The target was a HypC/HybG/HupF family chaperone from Clostridia, one of the small proteins that help assemble hydrogenases. The site combined its N-terminus, neighbouring strands and a helical stretch near the C-terminus. The binder was a nanobody, numbered sequentially along its chain.

Target sequence: MCVALPGRVVSVEGTTAAVDFQGNTVRAEAGLVRVKPGDQVLVHAGCILQVLSETEGRQLRELFEELEEIAGEGNS

Starting nanobody: QVQLQESGGGLVQAGDSLRLSCAASGRTSRIADMGWFRQAPGKEREFVAGILTIVGYTHYADFVKGRFTISRDNVKNTVYLQMNSLKPEDTAVYYCAASRRMGLSYEPEDYNYWGQGTQVTVSS

Co-folded model of the target and the binder:
């Protein structure tokens, strides 16, 4: 079960794209959503679900960081 | 830490529409997904619909296609479930749920917070 994380498209090859997640690049399916290098995208279960605005990307990264802090502090 | 309050349930006739609301309060900045489950008597609680809070991406159980629509008011931290073409088999207690899990969630154990439920009864 994968988390939905924001990433940035590095390259596009056919119906797949290379997406960077903080230095870790993985391939994701891009057939349902048109993407280009530089786009911020939401990826879940190996698929690009949506192109994100800069605001949405920032908000998702902030949420991820906050949830990581909660997990580290043991506060639910 | 997060409280969820459902409203909008009631008794309706088959074919009618009904709109459920769920207001979230408390530490809502940490909610990644909100959604609806339902539980009919003698059945397990089952997923109905969900929406990711920041980007608004929606996901639905197969039985919902075309009849129910989930939406969200980001300013009010409120989600809605518009239920159209209701059938007697839609009769259930509907629960609002919220998750701190970043991903598409479909199982009750993926959700951290639950409302008290609102009864929807559809008579033939």

At the outset, the nanobody's CDR1 reached target E66 and I70, CDR2 lay along the target from L49 to L63, and CDR3 met target M1, A4, H44 and the helix. All structures and binding effects here were computed rather than measured, and may be mistaken.

## Mutant 1

With S29N, Y57H and L104Y, the modelled interface deteriorated sharply. Y57 in CDR2 had packed against target L49, and L104 in CDR3 against target H44, while S29 in CDR1 only grazed the helix. The mutant could not be placed reliably, so the cause stayed unclear.

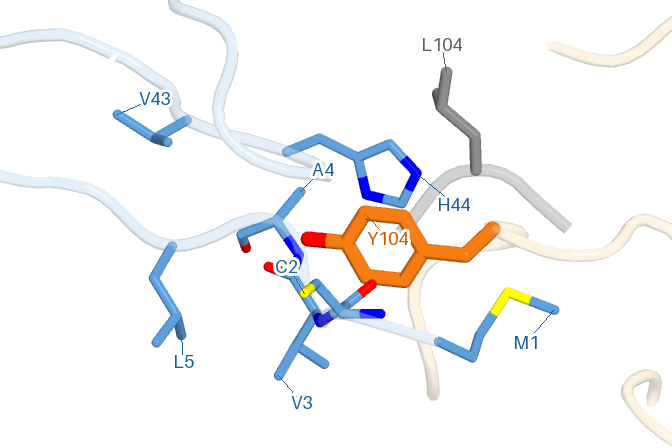
L104Y, laid onto the earlier design's pose, with the old side chain gray, the new one orange and target M1 to L5, V43 and H44 blue. In every panel, a dashed line is a polar contact in that particular model; the description keeps to bonds found in a majority of the models.

## Mutant 2

V55T, G103F and D110F were predicted to improve binding greatly. Threonine, similar in size to valine but carrying a hydroxyl, hydrogen-bonded to target Q50 and kept contact with target E56, giving up target L52 and L60. In CDR3, glycine 103 had made little contact; F103 packed on target M1 and V3 and formed a backbone hydrogen bond to target H44. F110 also reached target M1, where aspartate had made no steady contact.

Nearby, binder Y57 gained target Q50, and binder M102 traded target L63 and L67 for A4 and L60. The new polar pairing and hydrophobic cover may both have helped. All three substitutions entered the running best.

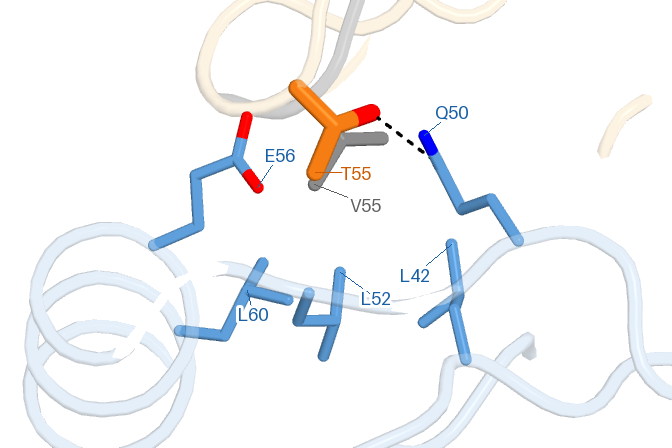
V55T with target L42, Q50, L52, E56 and L60.

## Mutant 3

The pair F103G and L104P underperformed the running best in silico. Glycine gave up the packing on target M1 and V3, and binder M102 lost target F64. Proline took over the backbone hydrogen bond to target H44 and added contact with target L49, apparently too little to compensate.

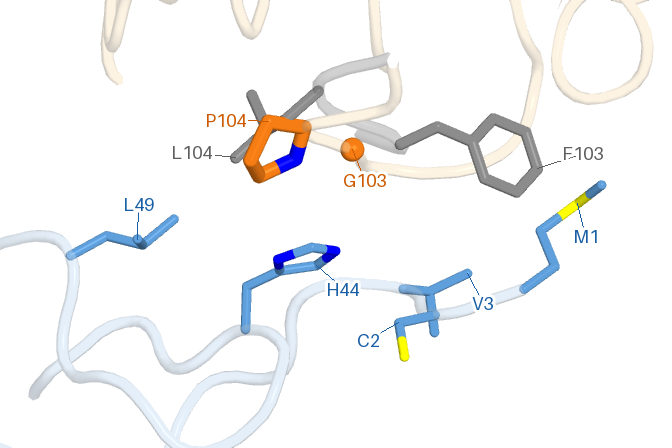
F103G and L104P with target M1, C2, V3, H44 and L49.

## Mutant 4

R101L, Y106P and E107S, all in CDR3, left the modelled interface about as good as before. Leucine packed on target V3 just as arginine had, and neither 106 nor 107 touched the target steadily in either form. The running best was unchanged.

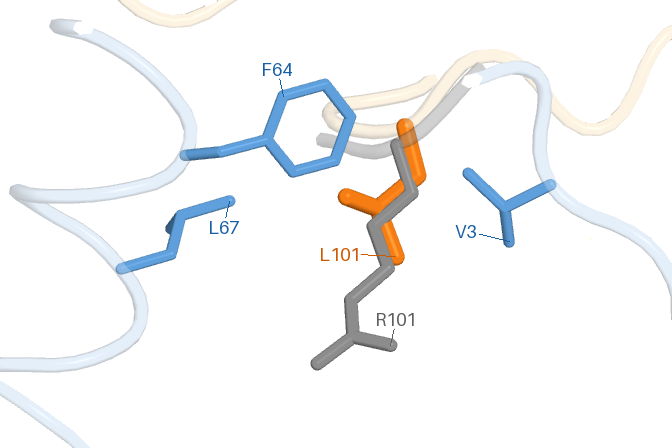
R101L with target V3, F64 and L67.

## Mutant 5

Combining R30G, F103S and F110D was predicted to impair binding. Glycine lost arginine's packing on target I70. S103 kept target M1 and the backbone hydrogen bond but lost target V3, while D110 still touched target M1. Reduced hydrophobic contact was a plausible cost.

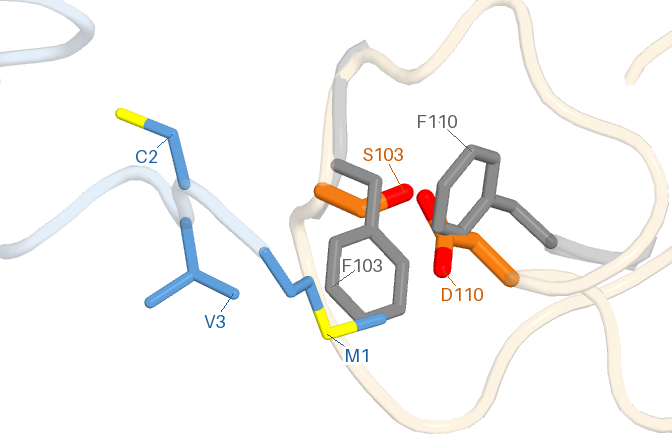
F103S and F110D with target M1, C2 and V3.

## Mutant 6

The modelled interface deteriorated badly with R30E and F110L. Leucine still packed on target M1, but glutamate only brushed the helix where arginine had rested on target I70. A negative charge near target E66 may have been repelled, though the two substitutions were not separated.

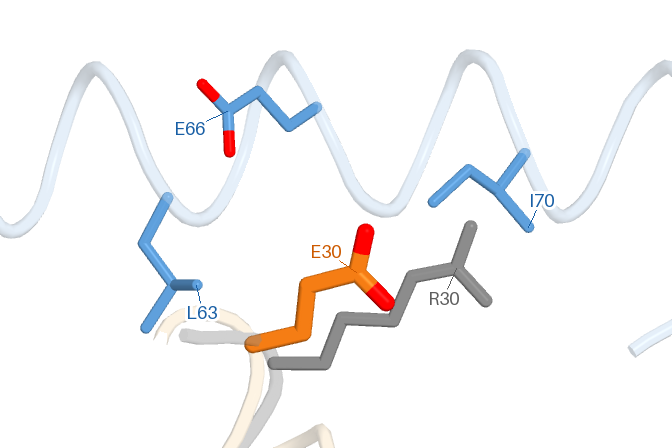
R30E with target L63, E66 and I70.

## Mutant 7

T55E with Y57L underperformed by a wide margin in silico, yielding no dependable pose. T55 had hydrogen-bonded to target Q50, and Y57 had covered target L49 and Q50. Glutamate may have been too long or too acidic beside target E56, and leucine lacked tyrosine's broad ring.

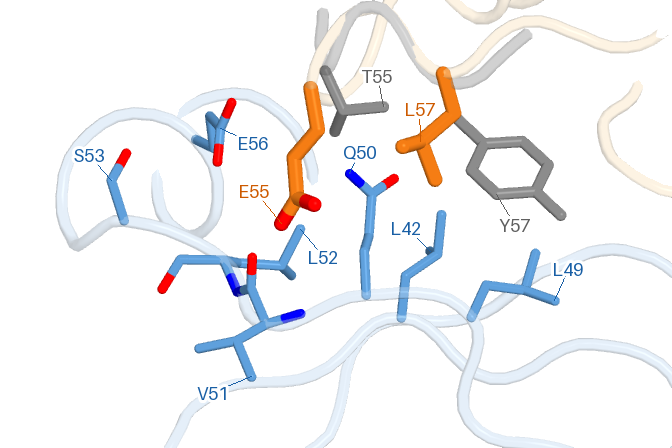
T55E and Y57L, laid onto the earlier design's pose, with target L42, L49 to S53 and E56.

## Mutant 8

T55V, Y57F and R101V were predicted to impair binding severely. The first two each removed a hydroxyl near target Q50, and the third shortened a side chain resting on target V3. With the pose uncertain, lost polarity in CDR2 was only a possible explanation.

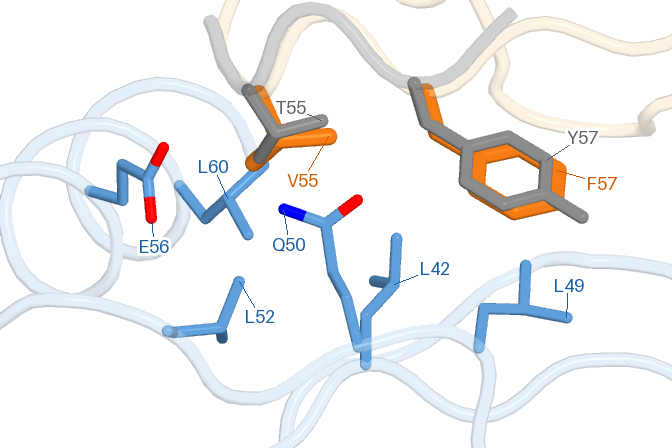
T55V and Y57F with target L42, L49, Q50, L52, E56 and L60.

## Mutant 9

Under Y57F, F103L and L104Q, the modelled interface deteriorated steeply. The replaced residues had packed on three target patches: L49 and Q50, M1 and V3, and H44, respectively. No credible pose emerged to show which mattered most.

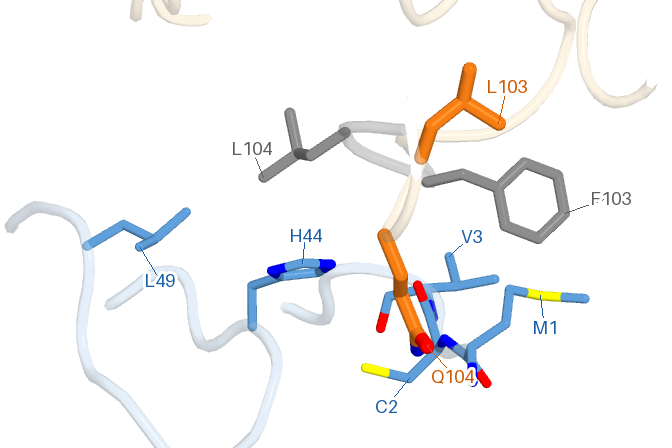
L104Q and F103L, laid onto the earlier design's pose, with target M1, C2, V3, H44 and L49.

## Mutant 10

M102W and L104Y together underperformed heavily in silico, without a reliable pose. M102 had fitted among target A4, L60 and F64, its backbone hydrogen-bonded to that of A4. Rigid aromatic rings there and beside target H44 may have been too bulky.

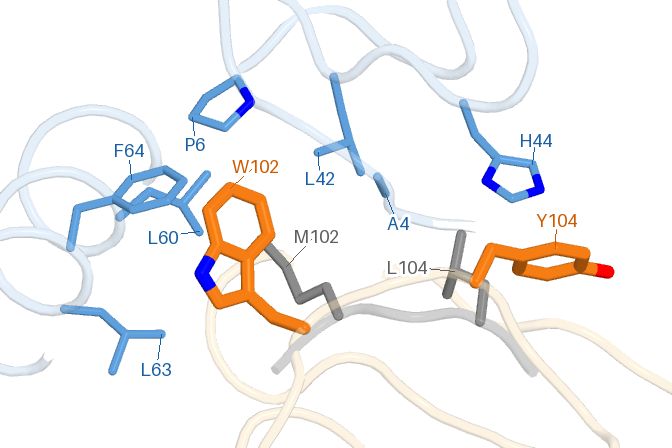
M102W and L104Y with target A4, P6, L42, H44, L60, L63 and F64.

## Mutant 11

A large loss of binding was predicted for T55V with F103L. Valine could not supply the side-chain hydrogen bond to target Q50, and leucine offered less surface to target M1 and V3. The pose became uncertain, which these modest changes did not fully explain, since the starting design had docked with V55 and G103.

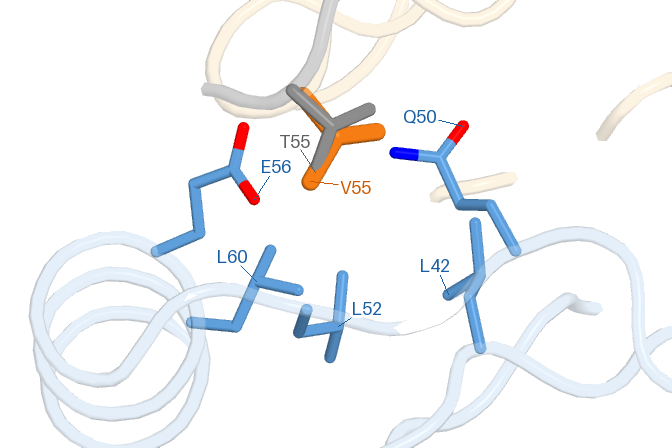
T55V with target L42, Q50, L52, E56 and L60.

## Mutant 12

M102A, F103G and F110D made the modelled interface deteriorate drastically. They stripped from CDR3 the hydrophobic side chains that had met target A4, L60, F64, M1 and V3. That loss probably explained the lack of a convincing pose.

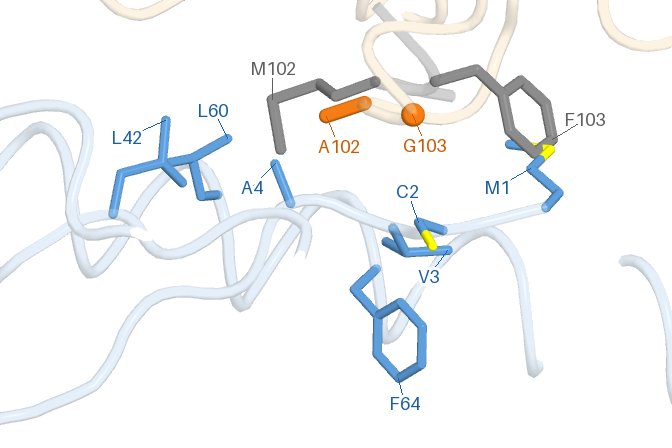
M102A and F103G with target M1 to A4, L42, L60 and F64.

## Mutant 13

The mutant carrying R30W, Y57L and F103L greatly underperformed in silico. W30 kept target I70 and added packing and a hydrogen bond with target E66, and binder R100 picked up target L67. However, L57 lost target Q50 and L103 lost target V3, suggesting that gains on the helix could not replace those aromatic contacts.

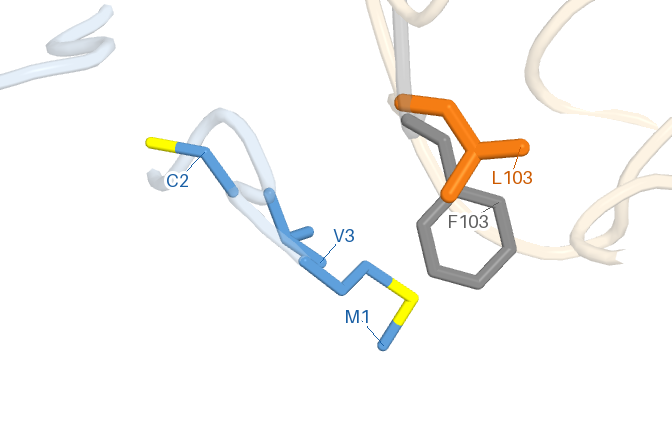
F103L with target M1, C2 and V3.

## Mutant 14

D33E, Y106P and E107S were predicted to improve binding, and became part of the running best. None of these positions contacted the target steadily before or after, so their contacts did not explain the gain. The last two had appeared in the neutral mutant 4, hinting at a role for D33E in CDR1 without isolating it.

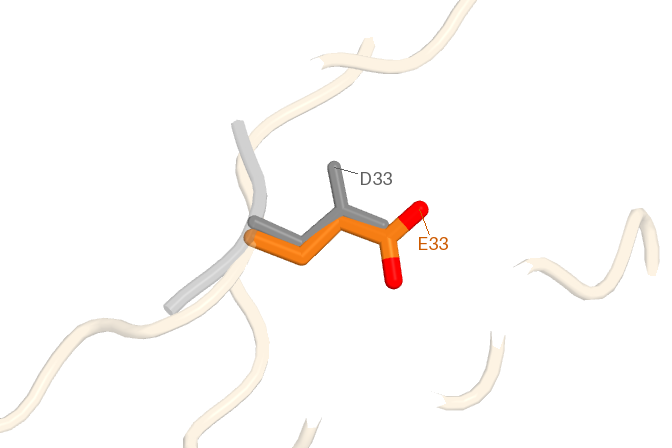
D33E, with no target residue close enough to be drawn.

## Mutant 15

R30H, I54N and M102F caused a major deterioration of the modelled interface, leaving no trustworthy pose. In the running best, R30 formed a salt bridge with target E66, I54 packed on target E56, Q59, L60 and L63, and M102 met target A4, L42, L60 and F64. Lost charge, added polarity and a stiffer side chain could each have hurt.

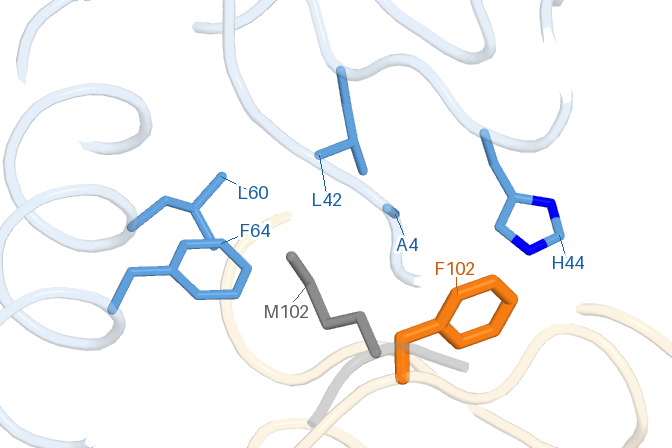
M102F, laid onto the earlier design's pose, with target A4, L42, H44, L60 and F64.

## Mutant 16

With A32G and R101L, the nanobody outperformed the running best in silico, and both were carried forward. Position 32 in CDR1 still only grazed target L63. Leucine kept target V3 and added target L67, a suitably nonpolar partner. In mutant 4, R101L had brought neither that contact nor a net gain, so any benefit seemed to depend on context.

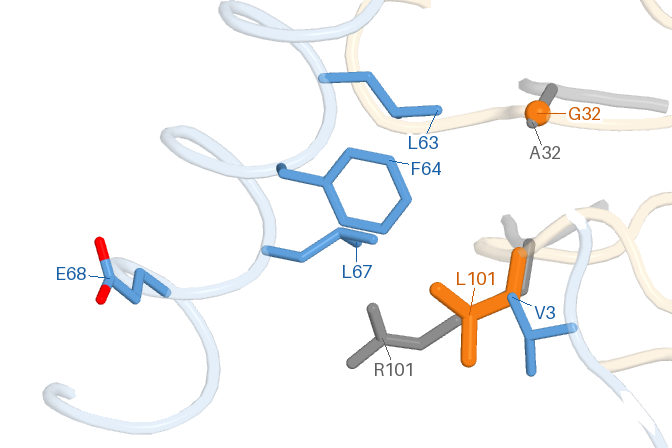
R101L and A32G with target V3, L63, F64, L67 and E68.

## Mutant 17

Reverting three positions through T55V, L101R and F103G was predicted to impair binding strongly. V55 kept its packing but lost the hydrogen bond to target Q50, R101 lost target L67, and G103 lost target V3 while retaining its backbone hydrogen bond. Binder I54, Y57 and R100 also let go of target E56, Q50 and L67, respectively, suggesting a broader loosening.

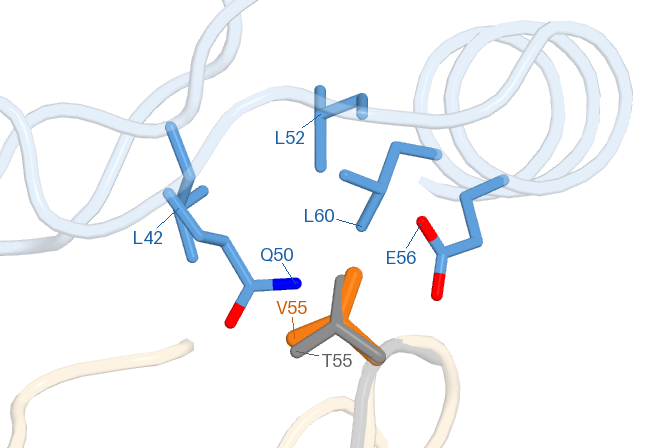
T55V with target L42, Q50, L52, E56 and L60.

## Mutant 18

After T55L, Y57D and L101S, the modelled interface deteriorated markedly and the pose was unresolved. Leucine could not hydrogen-bond to target Q50 through its side chain, while aspartate and serine were probably poor partners for nonpolar target L49, V3 and L67.

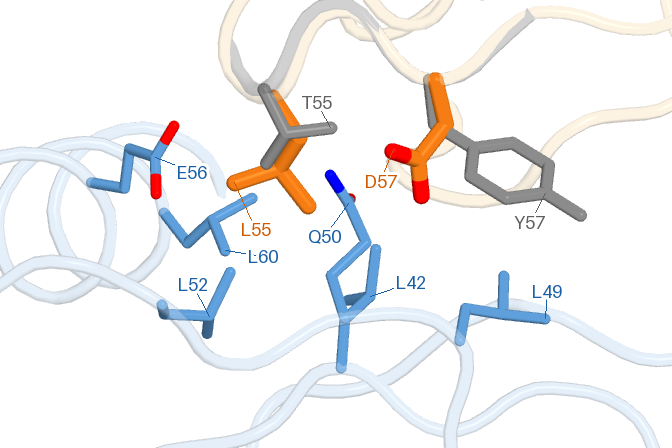
T55L and Y57D, laid onto the earlier design's pose, with target L42, L49, Q50, L52, E56 and L60.

## The overall best design

Mutant 16 was the best overall, carrying A32G, D33E, V55T, R101L, G103F, Y106P, E107S and D110F. It far outperformed the start in silico, with a confidently predicted interface.

Final nanobody: QVQLQESGGGLVQAGDSLRLSCAASGRTSRIGEMGWFRQAPGKEREFVAGILTITGYTHYADFVKGRFTISRDNVKNTVYLQMNSLKPEDTAVYYCAASRLMFLSPSPEFYNYWGQGTQVTVSS

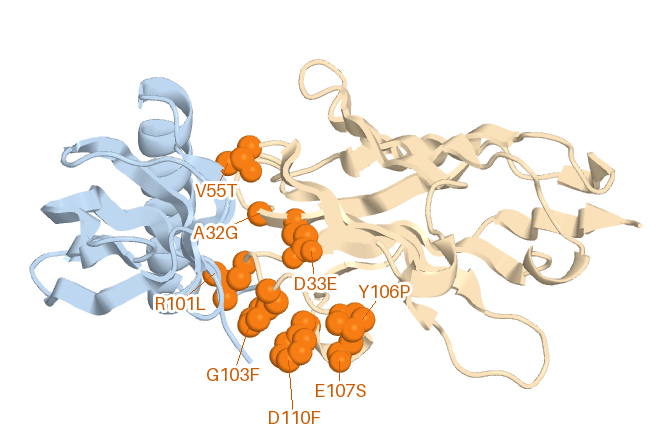
The whole final complex, with the target pale blue, the binder pale orange and side chains that differ from the start as orange spheres.

## What this target wants

The predictions favored a hydrophobic CDR3 held by backbone hydrogen bonds to target A4 and H44. Flexible M102 fitted against target L60 and F64, aromatic F103 covered target V3, and L104 met target H44. L101 bridged target V3 and L67, and F110 reached target M1, though arginine and aspartate, respectively, also made contact from those positions.

In CDR2, they favored nonpolar I54 against the helix, a small hydroxyl-bearing residue at 55 for target Q50, and tyrosine at 57 over target L49 and Q50. Along the helix, R30 paired with target E66 and packed on target I70, while R100 rested on target L67.

The predictions disfavored acidic residues at 30 or 55, aliphatic replacements for T55, every tested replacement for Y57 or L104, alanine or aromatics at 102, and smaller side chains at 103. Because substitutions always came in groups, these preferences were inferred from recurring patterns and not established one position at a time.